The binder covered an exposed strand edge on a 2'-5' RNA ligase family protein from Microbacteriaceae, together with the helices and loops beside it. The effects described here were computed from predicted structures of the interface, and nothing was measured.

Target sequence: MRSVEVLLDPESDARVRGQWEALEAAGIPSLALHTSDSNRPHLTLVAGAELTAPEPGSLGPLPTTVDLGAVLLFPHAGRFVLAWGVVRSPALDALHARATRLIPGGVETSLPDAWTPHISIARRLRAEQLGAAVPLLGEPFSAGLAGVRFWNGDTRTLTDL

Starting binder, 63 residues: MIELRKKSNGQLIIVLSPSLMKKLDKKVIKFLKEIEDDEEEFIKKVSKYEKDGDDIIFKIEED

The two are predicted to dock like this:
């Protein structure tokens, strides 16, 4: 799987990683279980099996910040994905539209009508784990954005965009 | 309030408002367990919905 991912600024990255770690400290698995240096909080713009990296800088400007306004749960196979929902804005929608035009071949959930922007915290949680997990995320906040990368899961490589 | 949003592609998304993020009461946990047990059966039981573009929204009251 390949993806175009927006990264958070250092302060926001540390805050979300703190939430990952708080879940682990409470005995709830989070994305902190992945020890790779590539494992960072991120917002996926486009994902797909055959994506090709665009030229660096071709996606244009990032919004300075995005609002993490609610918690999203994605039910799947008897479990839940826990994530911050990212509030859509004209600037974020424009970035996403540029990404999907420049990088064809995204999965259906990357298409403009189906895309639900989010930053994942944990996967495969049960309902009873969510009671302890959700309060550990704290209050809604604005996260700074800093950088875009291309992840190639077939070669396990990153490319700065 | 708990919002269930069903996308046109069939994906179900549960939105927890900021007030719920501080504490999920027992009714909310029971609701989530029902979805965990059988997502499709739960959706059949929800009788009240509205549309937001191509999305279908179900709102669940917290008494």
């Amino acid at each position: 799987m390949r993806s175009v991912e927006v990264l958070l600024d250092p302060e926001s990255d540390a805050r979300v990683r703190g939430q990952w770690e708080a879940l682990e400290a409470a005995g709830i698995p989070s994305l902190a279980l992945h020890t790779s240096d590539s494992n960072r909080p991120h917002l996926t713009l486009v994902a797909g099996a055959e994506l090709t990296a665009p030229e660096p800088g071709s996606l244009g400007p990032l919004p300075t910040t995005v609002d993490l306004g609610a918690v999203l749960l994605f039910p799947h196979a008897g479990r839940f994905v826990l994530a911050w929902g990212v509030v859509r804005s004209p600037a974020l929608d424009a970035l996403h539209a540029r990404a999907t035009r420049l990088i064809p071949g995204g999965v259906e959930t990357s298409l403009p009508d189906a895309w639900t922007p989010h930053i994942s915290i944990a996967r495969r949680l049960r309902a009873e784990q969510l009671g302890a997990a959700v309060p550990l995320l704290g209050e809604p906040f604005s996260a700074g954005l800093a950088g875009v990368r291309f992840w190639n899961g077939d070669t396990r490589t990153l490319t700065d965009l | 309030m708990i919002e269930l949003r069903k996308k046109s592609n069939g994906q179900l998304i549960i939105v927890l408002s900021p007030s719920l993020m501080k504490k999920l009461d027992k009714k909310v946990i029971k609701f989530l367990k029902e979805i965990e047990d059988d997502e499709e059966e739960f959706i059949k039981k929800v009788s009240k919905y509205e549309k937001d573009g191509d999305d279908i929204i179900f709102k669940i009251e917290e008494d």

At the start, the binder's second strand paired with the target's edge, with backbone hydrogen bonds from I14 to target L73 and from L16 to target V71. Its first helix lay against target W84, V134 and P140, and its second against target F80 and R126. Every substitution below was in the binder, and each mutant was made from and compared with the working design, the best so far.

N9S gave a predicted gain. Serine touched target E108 from its loop, as asparagine had, while binder Q11 newly reached target F74 and T109. The smaller polar side chain may have let the loop and adjoining strand settle closer. This mutant became the working design.

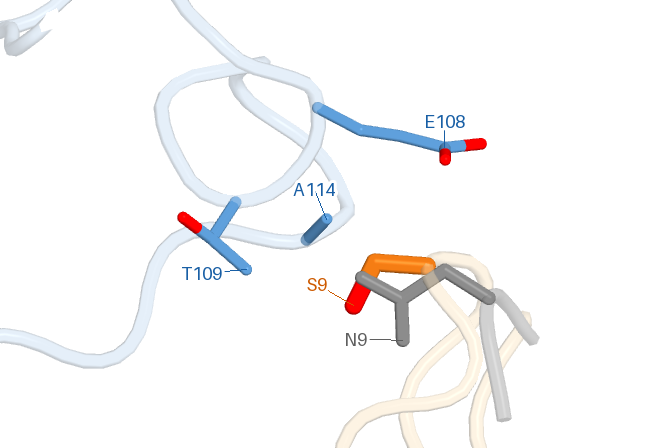
N9S beside target E108, T109 and A114, with the old side chain gray, the new one orange and target residues blue. In every panel, a dashed line is a polar contact in that particular model; a bond that most other predictions lack is treated as absent in the text.

K7R, L12H, V15S and L16E together caused a large predicted loss, and the binder could no longer be placed reliably. In the pairing strand, L12 had rested on target P75, V15 on L72, and L16 on V71, L73 and V134. Making all three polar or charged probably removed the hydrophobic support for the pairing, although no single substitution could be blamed.

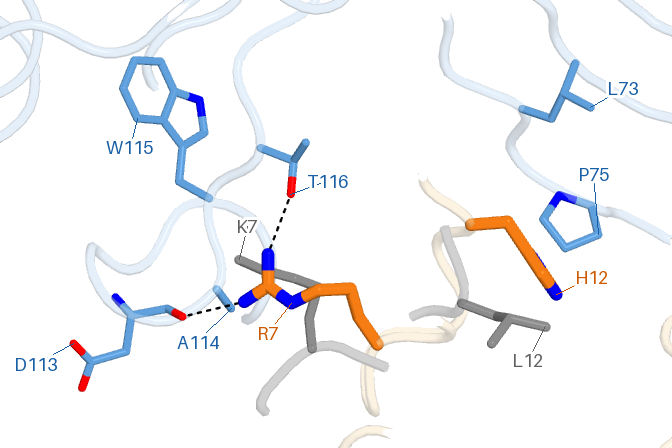
K7R and L12H with target L73, P75 and D113 to T116.

The combination of Q11R, I14F, L24I and L32I was disfavored by the calculation. Arginine at 11 only grazed target F74 and T109, where glutamine had made firm contact, and isoleucine at 32, in the second helix, lost target L73. F14 added target P75 and I24 added G131, but these additions apparently did not compensate.

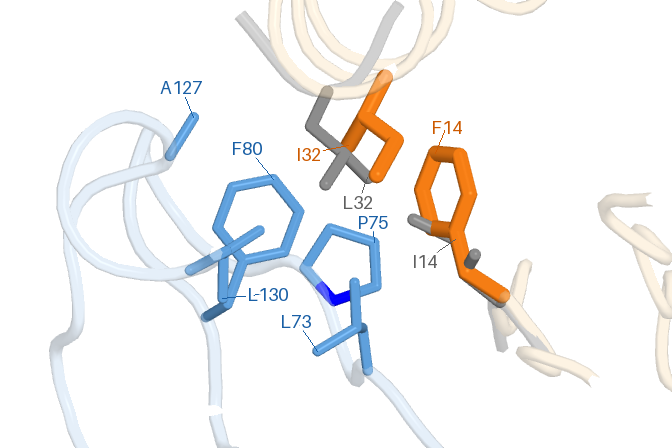
I14F and L32I among target L73, P75, F80, A127 and L130.

With K7R, S9N, M21I and K22R, predicted binding was reduced. R7 formed hydrogen bonds to target D113, A114 and T116, R22 made a salt bridge with target E139, and I21 kept methionine's partners. However, S9N undid the earlier gain, and binder Q11 lost target T109. That reversal may have contributed, and exposed polar contacts often yield little because they compete with water.

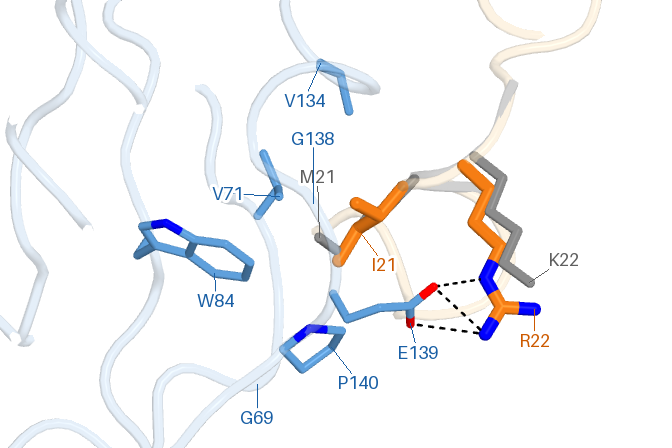
M21I and K22R near target V71, W84, V134, E139 and P140.

S9N, L12V, L16I and P18Q were jointly predicted to destabilize the complex. V12 and Q18 kept their target partners, P75 and P140. I16 retained its backbone bond but fell short of target V134, and with asparagine restored at 9, binder Q11 lost both F74 and T109 on the target. Either loss could have mattered.

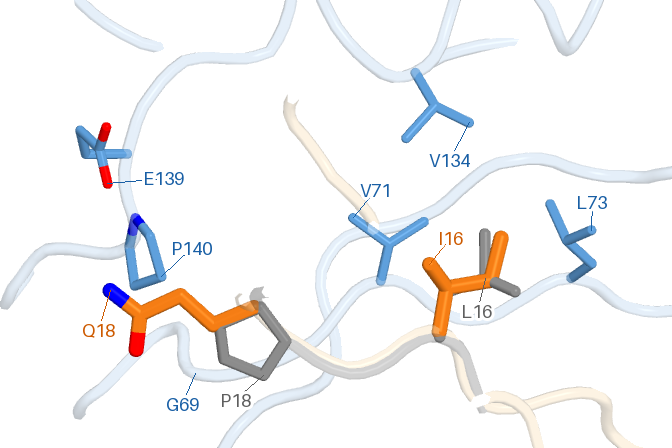
L16I and P18Q with target V71, L73, V134, E139 and P140.

On introducing I14V and L16F, the modelled interface deteriorated. Both backbone bonds survived, but the shorter V14 no longer reached target F80, and F16 lost target V134. Since isoleucine at 16 had also missed V134, leucine's shape seemed more useful there than hydrophobicity or size alone, though neither replacement was tested separately.

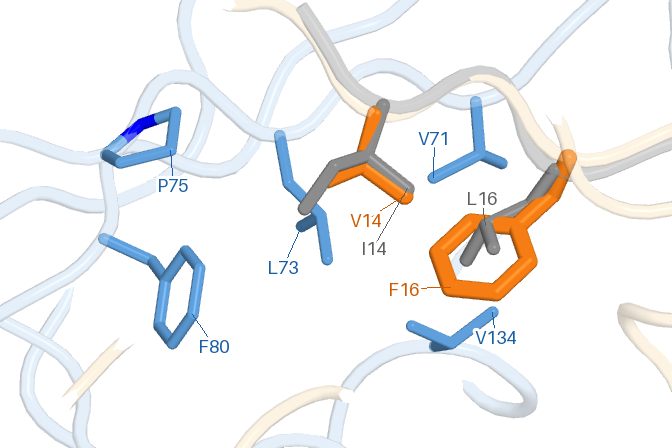
L16F and I14V against target V71, L73, P75, F80 and V134.

K7I, I14A, M21I and L32M produced a large predicted loss. Alanine at 14 kept the backbone bond but gave up side-chain contact with target L73 and F80, and I21 lost target V134. I7 still touched target A114, while M32 added L130. A gap left by alanine in the middle of the interface was a plausible cause, with the other substitutions possibly contributing.

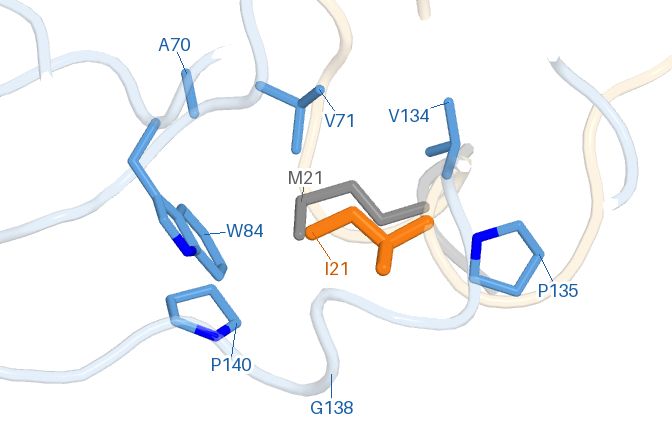
M21I surrounded by target A70, V71, W84, V134 and P140.

S8P with M21R left predicted binding essentially unchanged. Proline brought the loop against target D113 and A114, which serine had only brushed. Arginine at 21 kept target V71 and P140, presumably through its aliphatic stem, but lost W84 and V134. The two effects may have cancelled, or both may have been small. Neither substitution was kept.

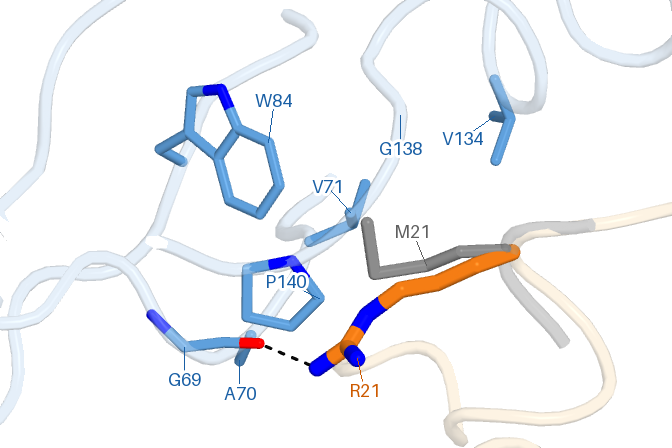
M21R beside target V71, W84, V134 and P140.

L12F alone was disfavored by the calculation. Phenylalanine lay against target P75 just as leucine had, and no contact was lost, so the contacts did not explain the result. Aromatic rings often stack well on proline, but this strand position preferred leucine.

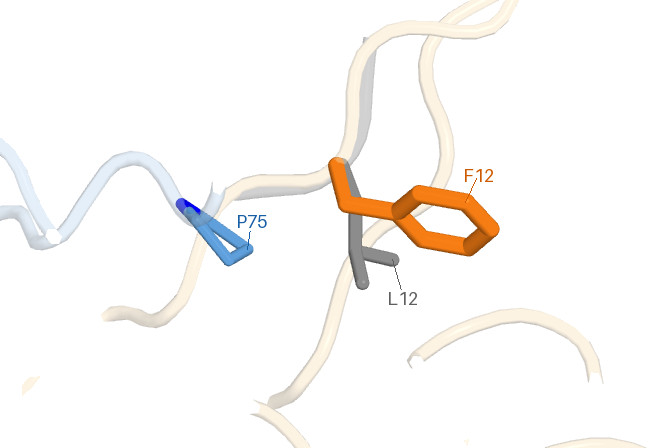
L12F next to target P75.

I13V, L20A, V46Q and Y49P together improved predicted binding. Only position 13 touched the target, and valine there kept L72 and F74 while releasing T116. Elsewhere, binder E39 gained target P75, and binder D54 came against target D113. The other three substitutions might have acted through the binder's own fold, so the credit could not be assigned. All four entered the working design.

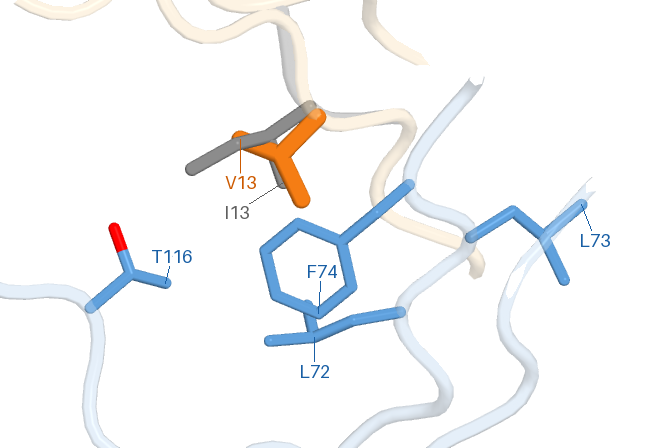
I13V with target L72, L73, F74 and T116.

S8P paired with D54G made no appreciable difference to the modelled interface. P8 again met target D113 and A114, and glycine removed an acidic loop side chain from beside the acidic D113. Any relief of repulsion may have been offset, since binder K33 lost a salt bridge to target E128. The working design stayed as it was.

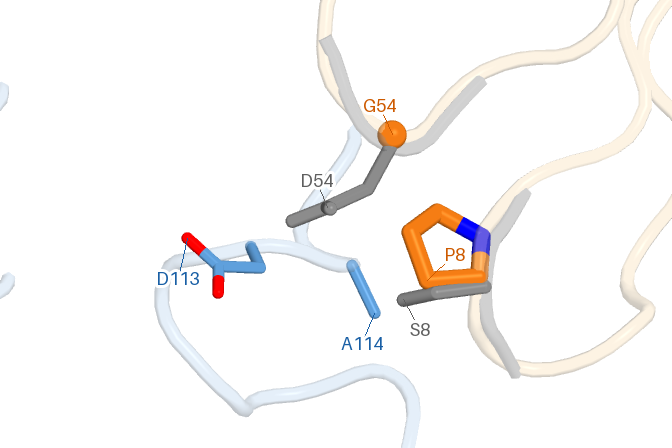
S8P and D54G near target D113 and A114.

For I14M, the result was a predicted loss. Methionine preserved the backbone bond and the contact with target L73 but missed F80, and binder E39 lost target P75. Isoleucine is branched at its beta carbon and suits a strand, so it probably held this position in a better shape than the flexible methionine.

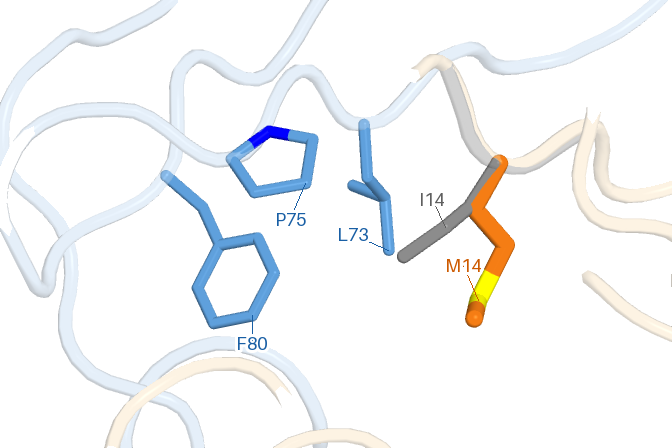
I14M facing target L73, P75 and F80.

S8P combined with E61D reduced predicted binding. Proline made the same contacts with target D113 and A114 as before, while position 61, in the binder's fourth strand, had no consistent target partner with either side chain. Aspartate's poor strand propensity might have been responsible, but the contacts offered no clear explanation.

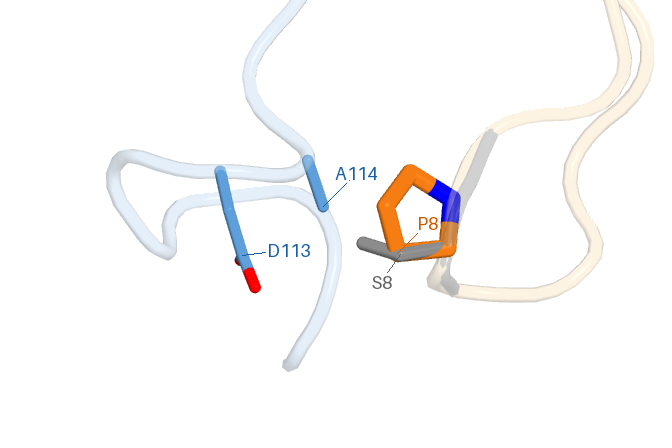
S8P alongside target D113 and A114.

V15Y was predicted to destabilize the complex. The larger tyrosine found no partner beyond target L72, which valine already touched. Binder K22 gained a salt bridge to target E139, but K33 lost its bridge to E128 and E39 lost P75. The ring may have shifted the binder without burying much more surface.

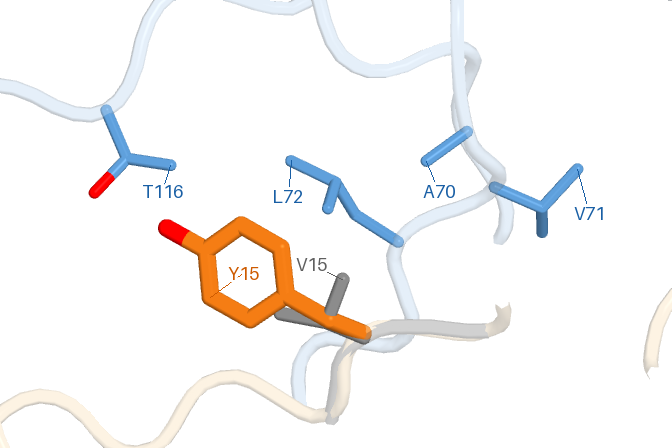
V15Y with target A70, V71, L72 and T116.

The mutant carrying S9Y, V13F, K22H and E39Y was disfavored by the calculation. Y9 moved from target E108 to A114, F13 reached T116, H22 hydrogen-bonded to E139, and Y39 largely withdrew from P75. Meanwhile binder I14, M21 and L24 lost target F80, A70 and L130, respectively. The added bulk may have disturbed the seating of the hydrophobic face.

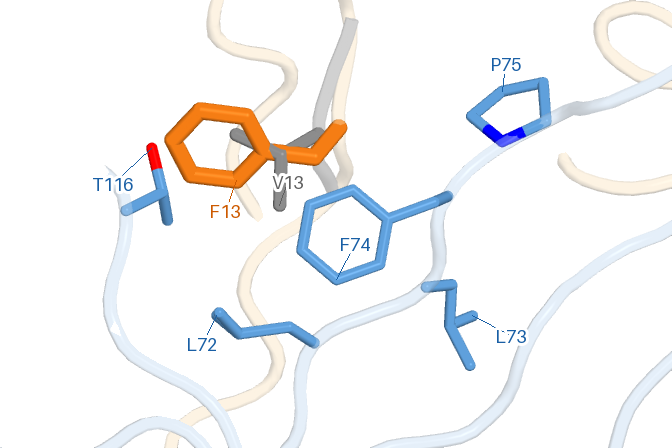
V13F among target L72, L73, F74, P75 and T116.

After L24V and I35V, the modelled interface improved. V24, in the loop following the first helix, kept target V134 and exchanged L130 for G131, while V35 retained target P75 and F80. Binder L32 gained target A127 and L130, and K22 formed a salt bridge with E139, although I14 lost F80. The shorter side chains may have let the binder's helices sit closer. Both were carried into the working design, their separate effects unknown.

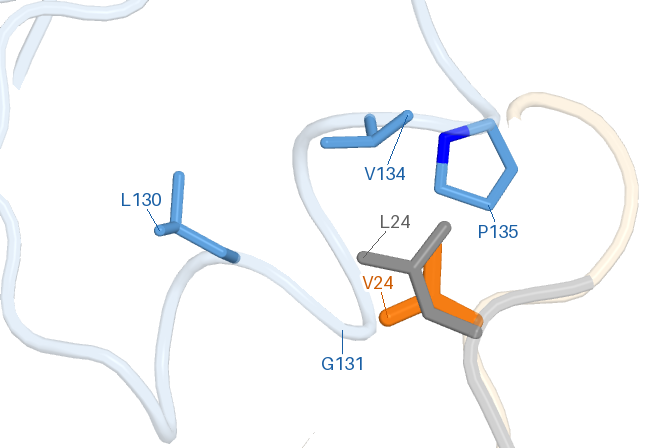
L24V against target L130, G131, V134 and P135.

E36F brought a predicted loss. From the second helix, glutamate had formed a salt bridge with target R126 and a hydrogen bond to the backbone of A127. Phenylalanine gave up both and lay against target P75, H76, G78, R79 and F80, while binder L16 lost V134 and L32 lost F80. The wider contact evidently did not replace a well-matched polar anchor.

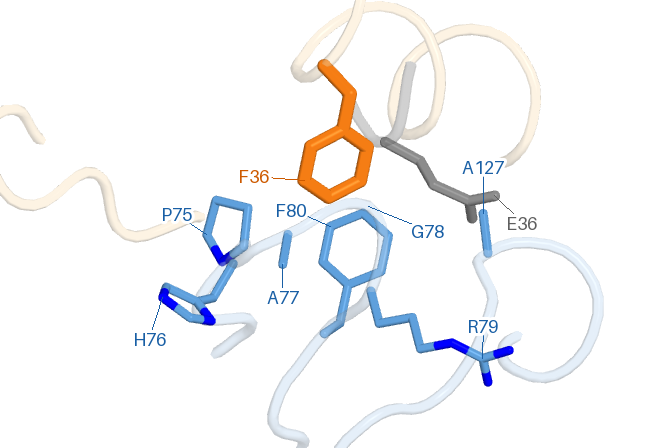
E36F near target P75 to F80 and A127.

The best design overall carried N9S, I13V, L20A, L24V, I35V, V46Q and Y49P. It showed a large predicted gain over the start, and its interface was modelled with confidence.

Final sequence: MIELRKKSSGQLVIVLSPSAMKKVDKKVIKFLKEVEDDEEEFIKKQSKPEKDGDDIIFKIEED

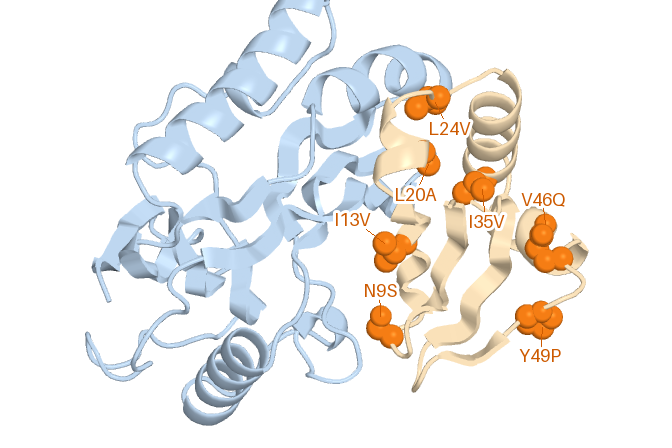
The final complex, with the target pale blue, the binder pale orange and side chains that differ from the start as orange spheres.

The predictions favored a binder strand paired with target V71 and L73 and supported by medium-sized aliphatic side chains. These were isoleucine at binder position 14 against target L73, leucine at 16 against V71 and V134, leucine at 12 on P75, and valine at 13 and 15 over L72. Single substitutions supported the choices at 12, 14 and 15, while those at 13 and 16 rested on combined mutants.

Around that strand, the favored design placed binder L32 and V35 against target F80, and V24 against G131 and V134. Binder M21 covered target W84 and V134, though arginine was tolerated there alongside S8P. At the rim, the calculation preferred serine to asparagine at binder position 9, with Q11 reaching target F74 and T109, and it preferred glutamate at 36, opposite target R126 and the A127 backbone.

The predictions argued against making the strand's hydrophobic positions polar, shrinking position 14 to alanine, or placing aromatic rings at 12, 15 or 36. Extra contacts at the rim were no guarantee of a gain. What they favored on this target was a close fit of modest side chains around the paired strand, with the glutamate anchor intact.